Mutating a nanobody against ribonucleotide monophosphatase NagD

The target was ribonucleotide monophosphatase NagD from Spirochaetota, possibly a single domain of it: MKATKETLDHIRKKKAYFVNKPNPLMMRHALRTLGTTYEETIIVGDRMDTDIIAGIESQIETILVLTGVTDEKDMPKFAYAPTFVLESVSEIPQ

The starting nanobody, numbered sequentially along its chain, was: EVQLVESGGGVVQPGGSLRLSCAASGSTSGVIFTAWYRQAPGKQRELVALIDSYGGSASADSVKGRFTISRVNAKDTVYLQMNSLRPEDTALYYCYMRQEISGREYEYWGQGTLVTVSS

The two are predicted to dock like this:
């Protein structure tokens, strides 16, 4: 399923940063620094319990990418949601 | 009081590789994260990659899959491995560190190391 043109146009205006193995408390300070420097920042990750929560705790928009083993059906188990969901990192506009 | 010294910059052809090093000295407890920023002439300084004190990292989309930030646990040294370099990666690369001690945050910048990618 492809992202809408409106979603892709919104993301195109943002500087995307890919997170790996974030500790939400420590990464919060780093992401907050990004937010004050680049108001147009969006965080990309593939895990709800680490990547997405780190962005949400920092009040930055988030993209969850669905890799080959990512299961959309588990998303409702979380009390929070990413700003956008994309099928893969290749859909993120340059 | 932290001092950051970058090294590893130089001139390289497109498709080449470089490894930048950032050595920290002084009072390095309480580090929140260490990062690499870059600034090309006439452009805003931009974050390239960062690594937090627990090994979590973030990197810009423009370098995803090409640059890797890492840290040597026994040393206060952070590396940026840069592969598949492109002319648009040409910039002055700065090491940055943010530190928290007793509820106060401090930031430190290195002097920069120049990377030039040209044919």
């Amino acid at each position: 399923m492809k992202a809408t043109k409106e979603t892709l146009d919104h993301i195109r205006k943002k500087k995307a940063y890919f997170v790996n193995k974030p500790n939400p408390l420590m990464m919060r300070h780093a992401l907050r620094t990004l937010g004050t420097t680049y108001e147009e920042t969006i965080i990309v990750g593939d895990r709800m319990d680490t990547d997405i929560i780190a962005g949400i705790e920092s009040q930055i928009e988030t993209i969850l990418v669905l890799t080959g083993v990512t299961d959309e059906k588990d998303m409702p188990k979380f009390a929070y949601a990413p700003t956008f969901v994309l099928e893969s990192v290749s859909e993120i506009p340059q | 009081e932290v001092q950051l010294v970058e090294s590893g910059g130089g001139v390289v052809q497109p498709g080449g590789s470089l490894r930048l090093s950032c050595a920290a000295s002084g009072s390095t407890s309480g580090v929140i994260f260490t990062a690499w920023y870059r600034q090309a002439p006439g452009k805003q300084r931009e974050l390239v990659a960062l690594i937090d004190s627990y090994g979590g990292s973030a990197s810009a989309d423009s370098v995803k899959g090409r640059f890797t930030i890492s840290r040597v646990n026994a040393k206060d040294t952070v590396y940026l491995q840069m592969n598949s370099l492109r002319p648009e990666d040409t910039a002055l690369y700065y090491c940055y560190m943010r530190q928290e001690i007793s509820g106060r945050e401090y930031e430190y910048w290195g002097q920069g190391t120049l990377v030039t990618v040209s044919s």

All structures and binding changes here were computed rather than measured.

The first variant changed F to Y at position 33 in CDR1 and G to N at position 56 in CDR2. F33 had packed against the target's helical residues A30 and T33, while G56 grazed its N20–P22 loop and M27. It would seem that the pair lowered predicted affinity. No reliable pose emerged to show which mutation was responsible, and the starting design remained the running best.

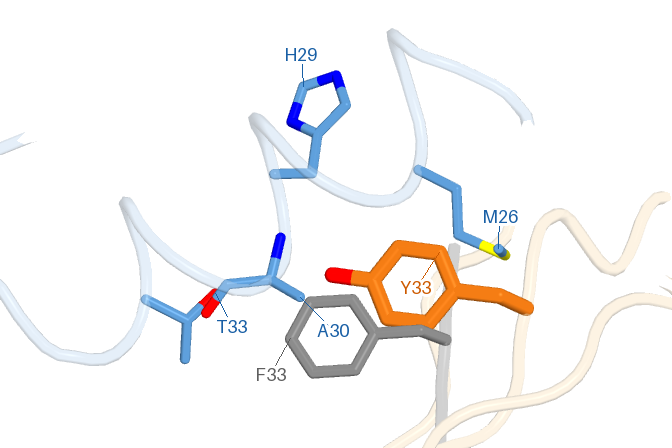
F to Y at position 33 near target M26, H29, A30 and T33, with the old side chain gray, the new one orange and the target's residues blue. Throughout, dashed lines are the polar contacts of just the one model drawn; some don't hold up in repeat predictions, and the text doesn't count them.

Next came S to N at position 57, where serine had made a backbone-to-backbone hydrogen bond with target N20. With this mutation, the binder likely ranked above the running best, and it was carried forward. Asparagine kept the same bond, so the local contacts did not explain the gain. Elsewhere the fit shifted, with binder F33 reaching target H29 and binder Y37 bonding to the backbone of target A30.

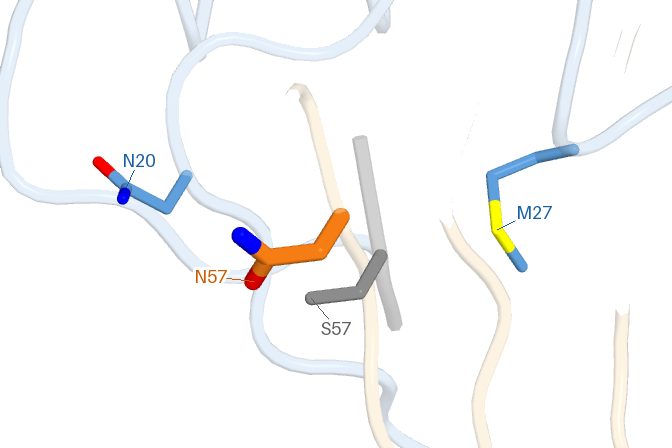
S to N at position 57, with target N20 and M27.

In CDR3, E to R at position 105 replaced a glutamate that only brushed target H29. The complex was predicted to bind less tightly than the running best. Arginine made no new contact, and several others disappeared, including the salt bridge from binder E46 to target K15. The charge reversal may have unsettled the pose.

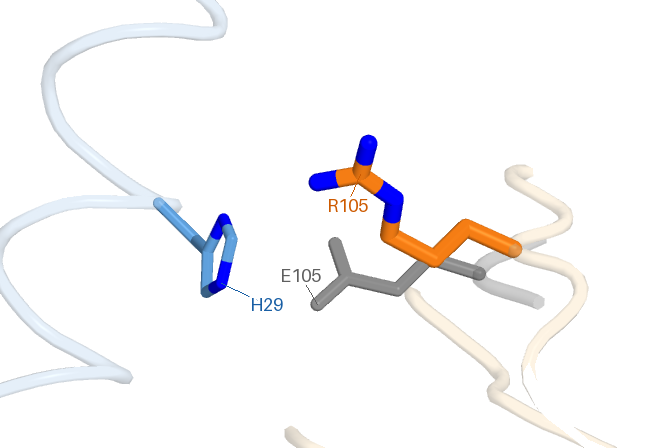
E to R at position 105, with target H29.

Another variant combined F to M at position 33, D to M at position 52 and G to Y at position 56. F33 had rested on target M26, H29 and A30, D52 had bonded to the backbone of target N23 and packed on M26, and G56 skirted the target loop. Modeling suggested that the binder lost a great deal of affinity. The pose was uncertain, but losing aspartate's hydrogen bond and crowding the loop were both plausible causes.

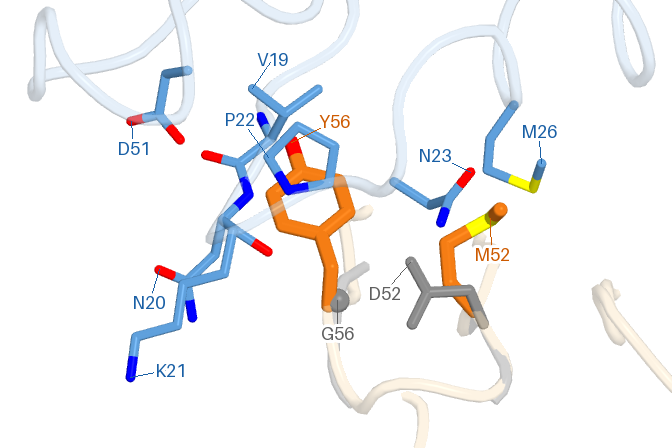
G to Y at position 56 and D to M at position 52, laid onto the earlier design's pose, with target V19–N23, M26 and D51.

R to T at position 98 shortened a CDR3 side chain lying against target H29. Predicted affinity seemed to stay where it was, and the mutation was not kept. Threonine still reached H29, and binder Y96 gained a hydrogen bond to it, so arginine's length and charge appeared dispensable.

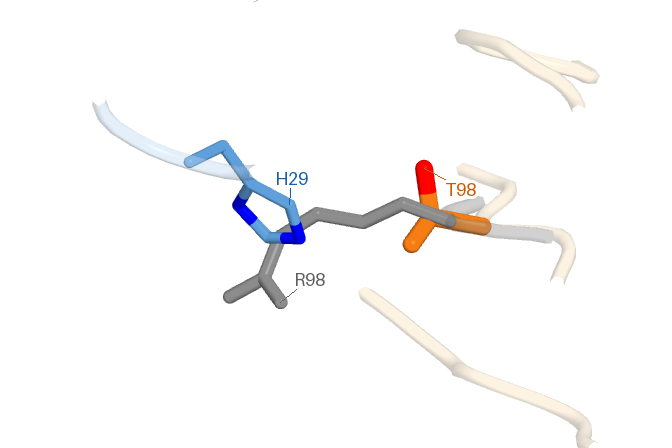
R to T at position 98, with target H29.

Three CDR2 mutations followed: L to F at position 50, N to K at position 57 and A to G at position 58. The old residues had touched target M26, N20 and V19, respectively. The binder likely ranked alongside the running best, which stayed in place. Phenylalanine spread across target Y17, M26 and M27, lysine kept the backbone bond, and glycine largely gave up V19. Gains and losses may have canceled.

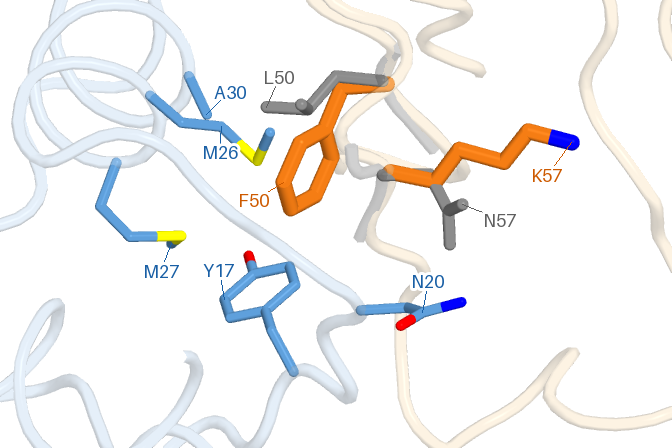
L to F at position 50 and N to K at position 57, with target Y17, N20, M26, M27 and A30.

S to K at position 59 was paired with R to L at position 98. S59 had bonded backbone to backbone with the target's strand residue F18, and R98 lay on target H29. The complex was predicted to bind more tightly, making this the running best. Both contacts persisted, and binder L47 gained packing on target A30. Nothing in the contacts singled out either mutation.

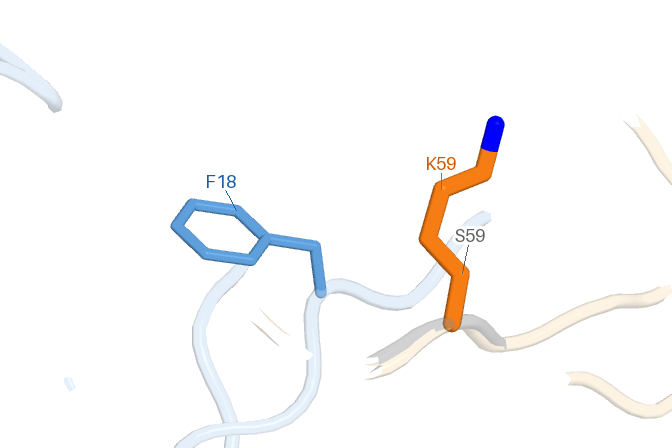
S to K at position 59, with target F18.

G to W at position 56 came with Y to Q at position 96. Glycine had lightly touched target N20–P22 and M26, and tyrosine had packed on target T33. Modeling suggested a large loss of affinity, with no dependable pose. Tryptophan may not have fitted beside the loop, though removing the tyrosine ring could also have mattered.

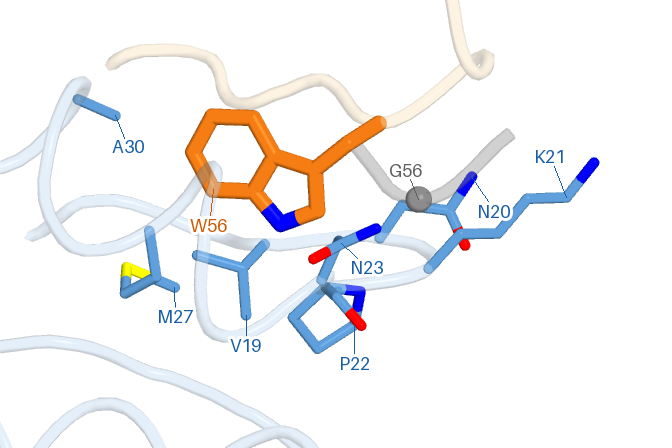
G to W at position 56, with target V19–N23, M27 and A30.

A to W at position 58 and K to M at position 59 altered neighbors that had packed on target V19 and bonded to the backbone of target F18. It would seem that they left predicted affinity far lower. The binder could not be placed with confidence. An indole in alanine's space might have pried the paired backbones apart, but it was not tested alone.

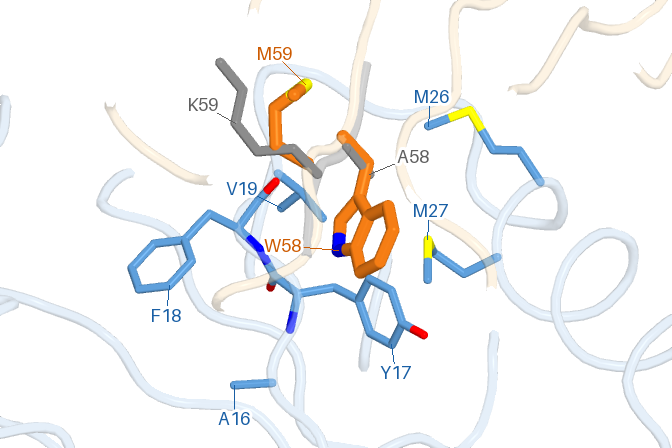
A to W at position 58 and K to M at position 59, laid onto the earlier design's pose, with target A16–V19, M26 and M27.

L to V at position 50 was combined with G to D at position 55. Leucine had packed on target M26, while glycine had no consistent contact. With these mutations, the binder likely ranked above the running best, and both were kept. Valine still met M26, and aspartate only grazed target N20. A smaller hydrophobic side chain evidently sufficed, but the source of the gain was unclear.

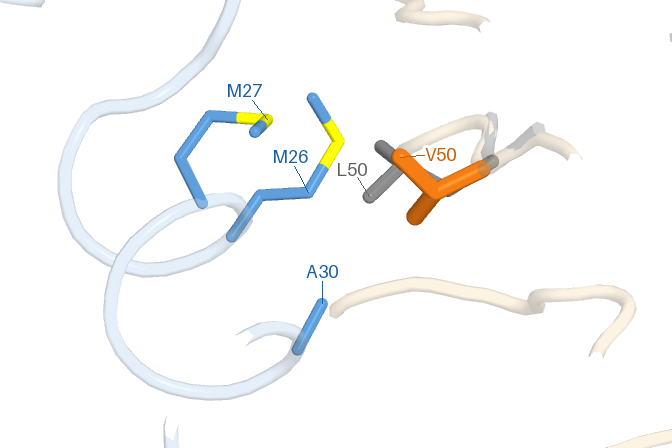
L to V at position 50, with target M26, M27 and A30.

I to H at position 32 accompanied N to W at position 57. I32 had no stable contact by then, and N57 held the backbone bond to target N20. The complex was predicted to bind about as tightly as the running best, and neither mutation was retained. Histidine found no steady partner, while tryptophan kept the bond and added packing on target V19 and N20 without evident benefit.

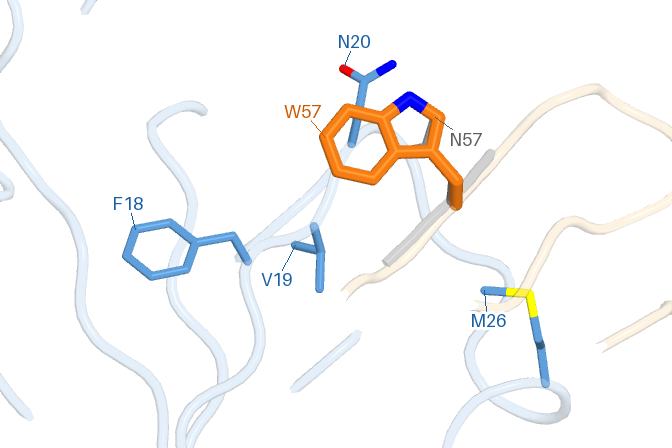
N to W at position 57, with target F18, V19, N20 and M26.

The next variant changed I to L at position 32, F to L at position 33 and Y to N at position 96. I32 had lacked a steady partner, F33 covered target M26, H29 and A30, and Y96 only skimmed target T33. Modeling suggested that the binder gained affinity, and it became the running best. Both leucines reached target L25, with L33 also holding M26 and H29, while binder N96 and E107 hydrogen-bonded to H29. Together the mutations probably matched the helix better, offering aliphatic groups to its greasy residues and polar partners to its histidine.

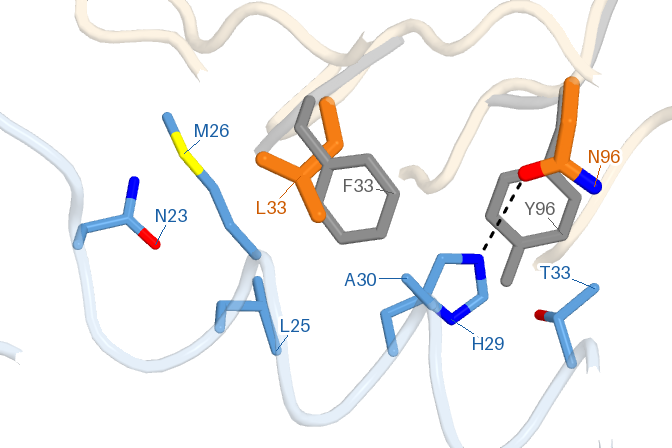
F to L at position 33 and Y to N at position 96, with target N23, L25, M26, H29, A30 and T33.

L to G at position 33 and N to E at position 96 then replaced the leucine on target L25, M26 and H29 and the asparagine bonded to H29. Predicted affinity appeared lower. Glutamate preserved the hydrogen bond, but glycine hardly reached M26, and the salt bridge from binder E46 to target K15 vanished. Lost hydrophobic cover was a likely contributor.

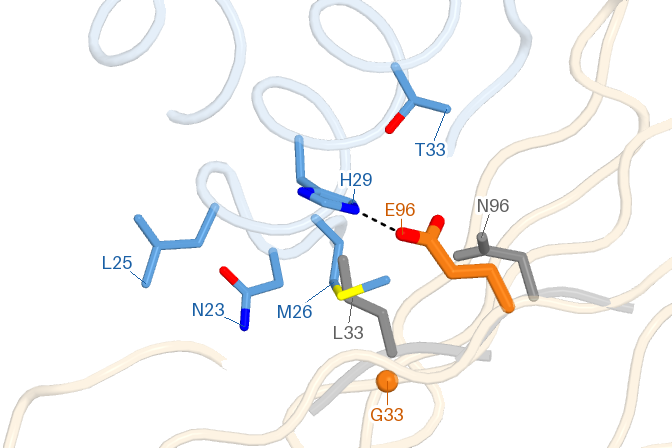
L to G at position 33 and N to E at position 96, with target N23, L25, M26, H29 and T33.

L to P at position 33 and L to D at position 98 exchanged leucines that both packed on target L25 and H29. The binder likely ranked far below the running best, and no credible pose was found. Proline could have distorted CDR1, and aspartate would have put a charge beside hydrophobic L25.

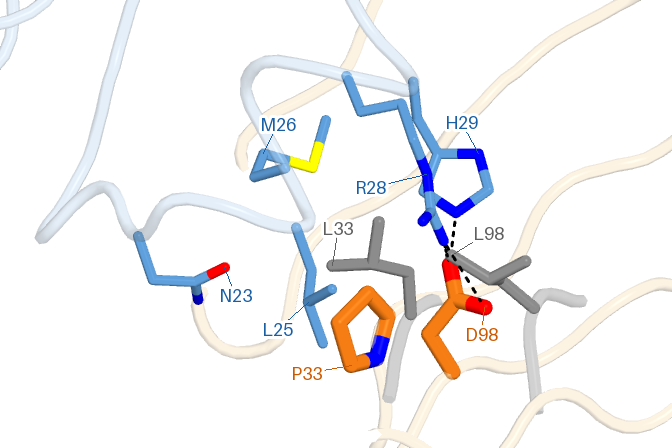
L to P at position 33 and L to D at position 98, with target N23, L25, M26, R28 and H29.

G to H at position 56 was joined by N to S at position 57 and K to S at position 59. G56 had brushed target N20, K21 and M26, while the other two bonded to the backbones of target N20 and F18. The complex was predicted to bind much less tightly. Both backbone bonds survived, and histidine even packed on target K21 and bonded to its backbone, so the contacts did not explain the loss. Glycine's conformational freedom may have mattered, as may undoing two earlier mutations.

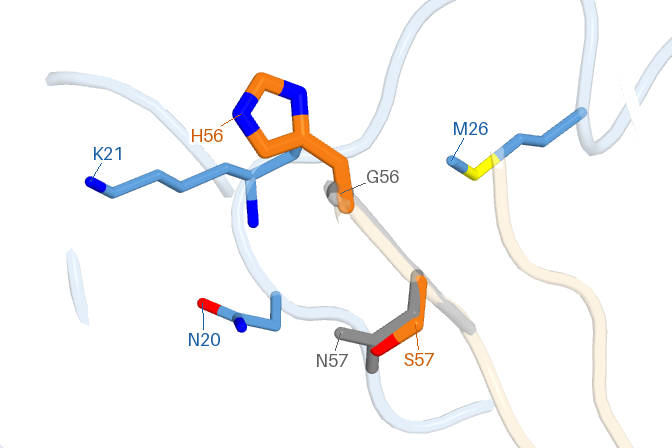
N to S at position 57 and G to H at position 56, with target N20, K21 and M26.

N to Y at position 57 again varied the residue bonded to target N20. Modeling suggested that the binder roughly retained its affinity, and asparagine stayed. Tyrosine kept the bond and packed on N20, while binder A58 lost target V19. A backbone-mediated contact probably left room for varied side chains.

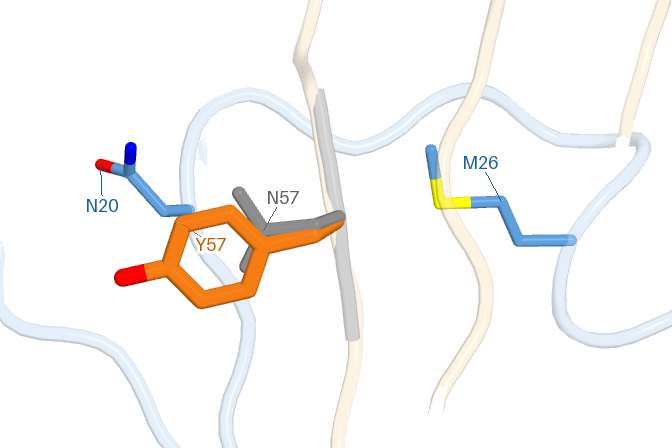
N to Y at position 57, with target N20 and M26.

L to R at position 98 restored the original residue in place of the leucine on target L25 and H29. It would seem that this left predicted affinity about where it was, and leucine was kept. Arginine bonded to target T33 and the H29 backbone but sat near the like-charged target R32. Binder L32 and L33 also lost target L25, and binder N96 lost its bond to H29, perhaps offsetting the gains.

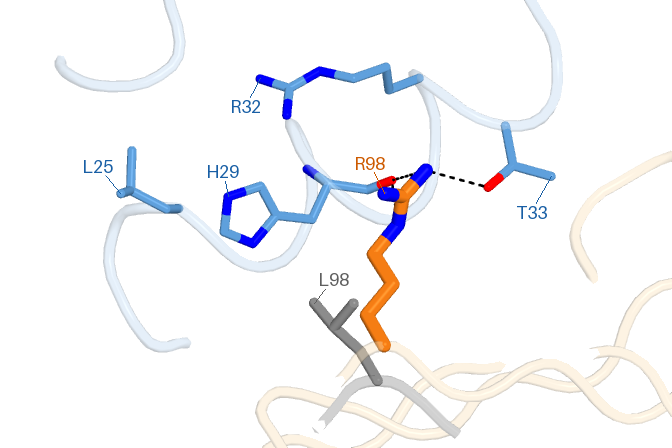
L to R at position 98, with target L25, H29, R32 and T33.

The best design overall carried L32, L33, V50, D55, N57, K59, N96 and L98. It had a confidently modeled interface and was predicted to bind far better than the starting nanobody: EVQLVESGGGVVQPGGSLRLSCAASGSTSGVLLTAWYRQAPGKQRELVAVIDSYDGNAKADSVKGRFTISRVNAKDTVYLQMNSLRPEDTALYYCNMLQEISGREYEYWGQGTLVTVSS

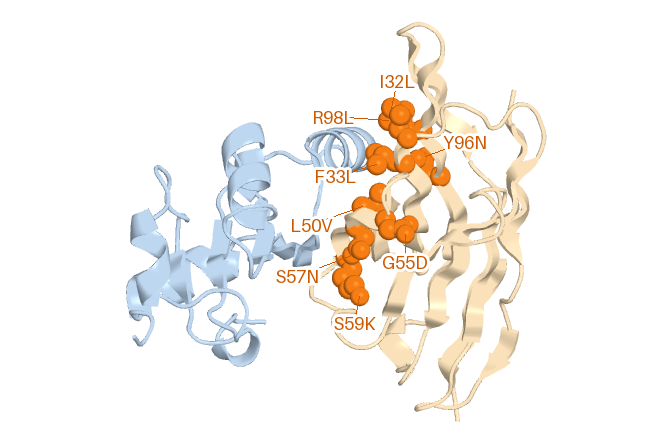
The whole final complex, with the target pale blue, the binder pale orange and side chains that differ from the start as orange spheres.

The predictions favored a binder that gripped both the target's strand and its helix. Along the strand, binder positions 57, 59 and 61 paired backbones with target N20, F18 and A16, and framework residues L47, A60 and K64 packed on target Y17 and F18. Position 57 fared better with asparagine than serine and tolerated large side chains, while lysine at 59 and a small residue at 58 accompanied the best results.

On the helix, the predictions favored aliphatic side chains at binder positions 32, 33 and 50 over target L25 and M26, with polar partners at 96 and 107 for target H29. Position 98 accepted leucine, threonine or arginine. Acidic binder residues E46, D52 and E105 met target K15, N23 and R32, respectively.

The predictions argued against arginine at 105 and against replacing G56, since every variant that did so fared worse, although always with other mutations present. With the same caveat, they disfavored glycine or proline at 33, methionine at 52, tryptophan at 58 and aspartate at 98.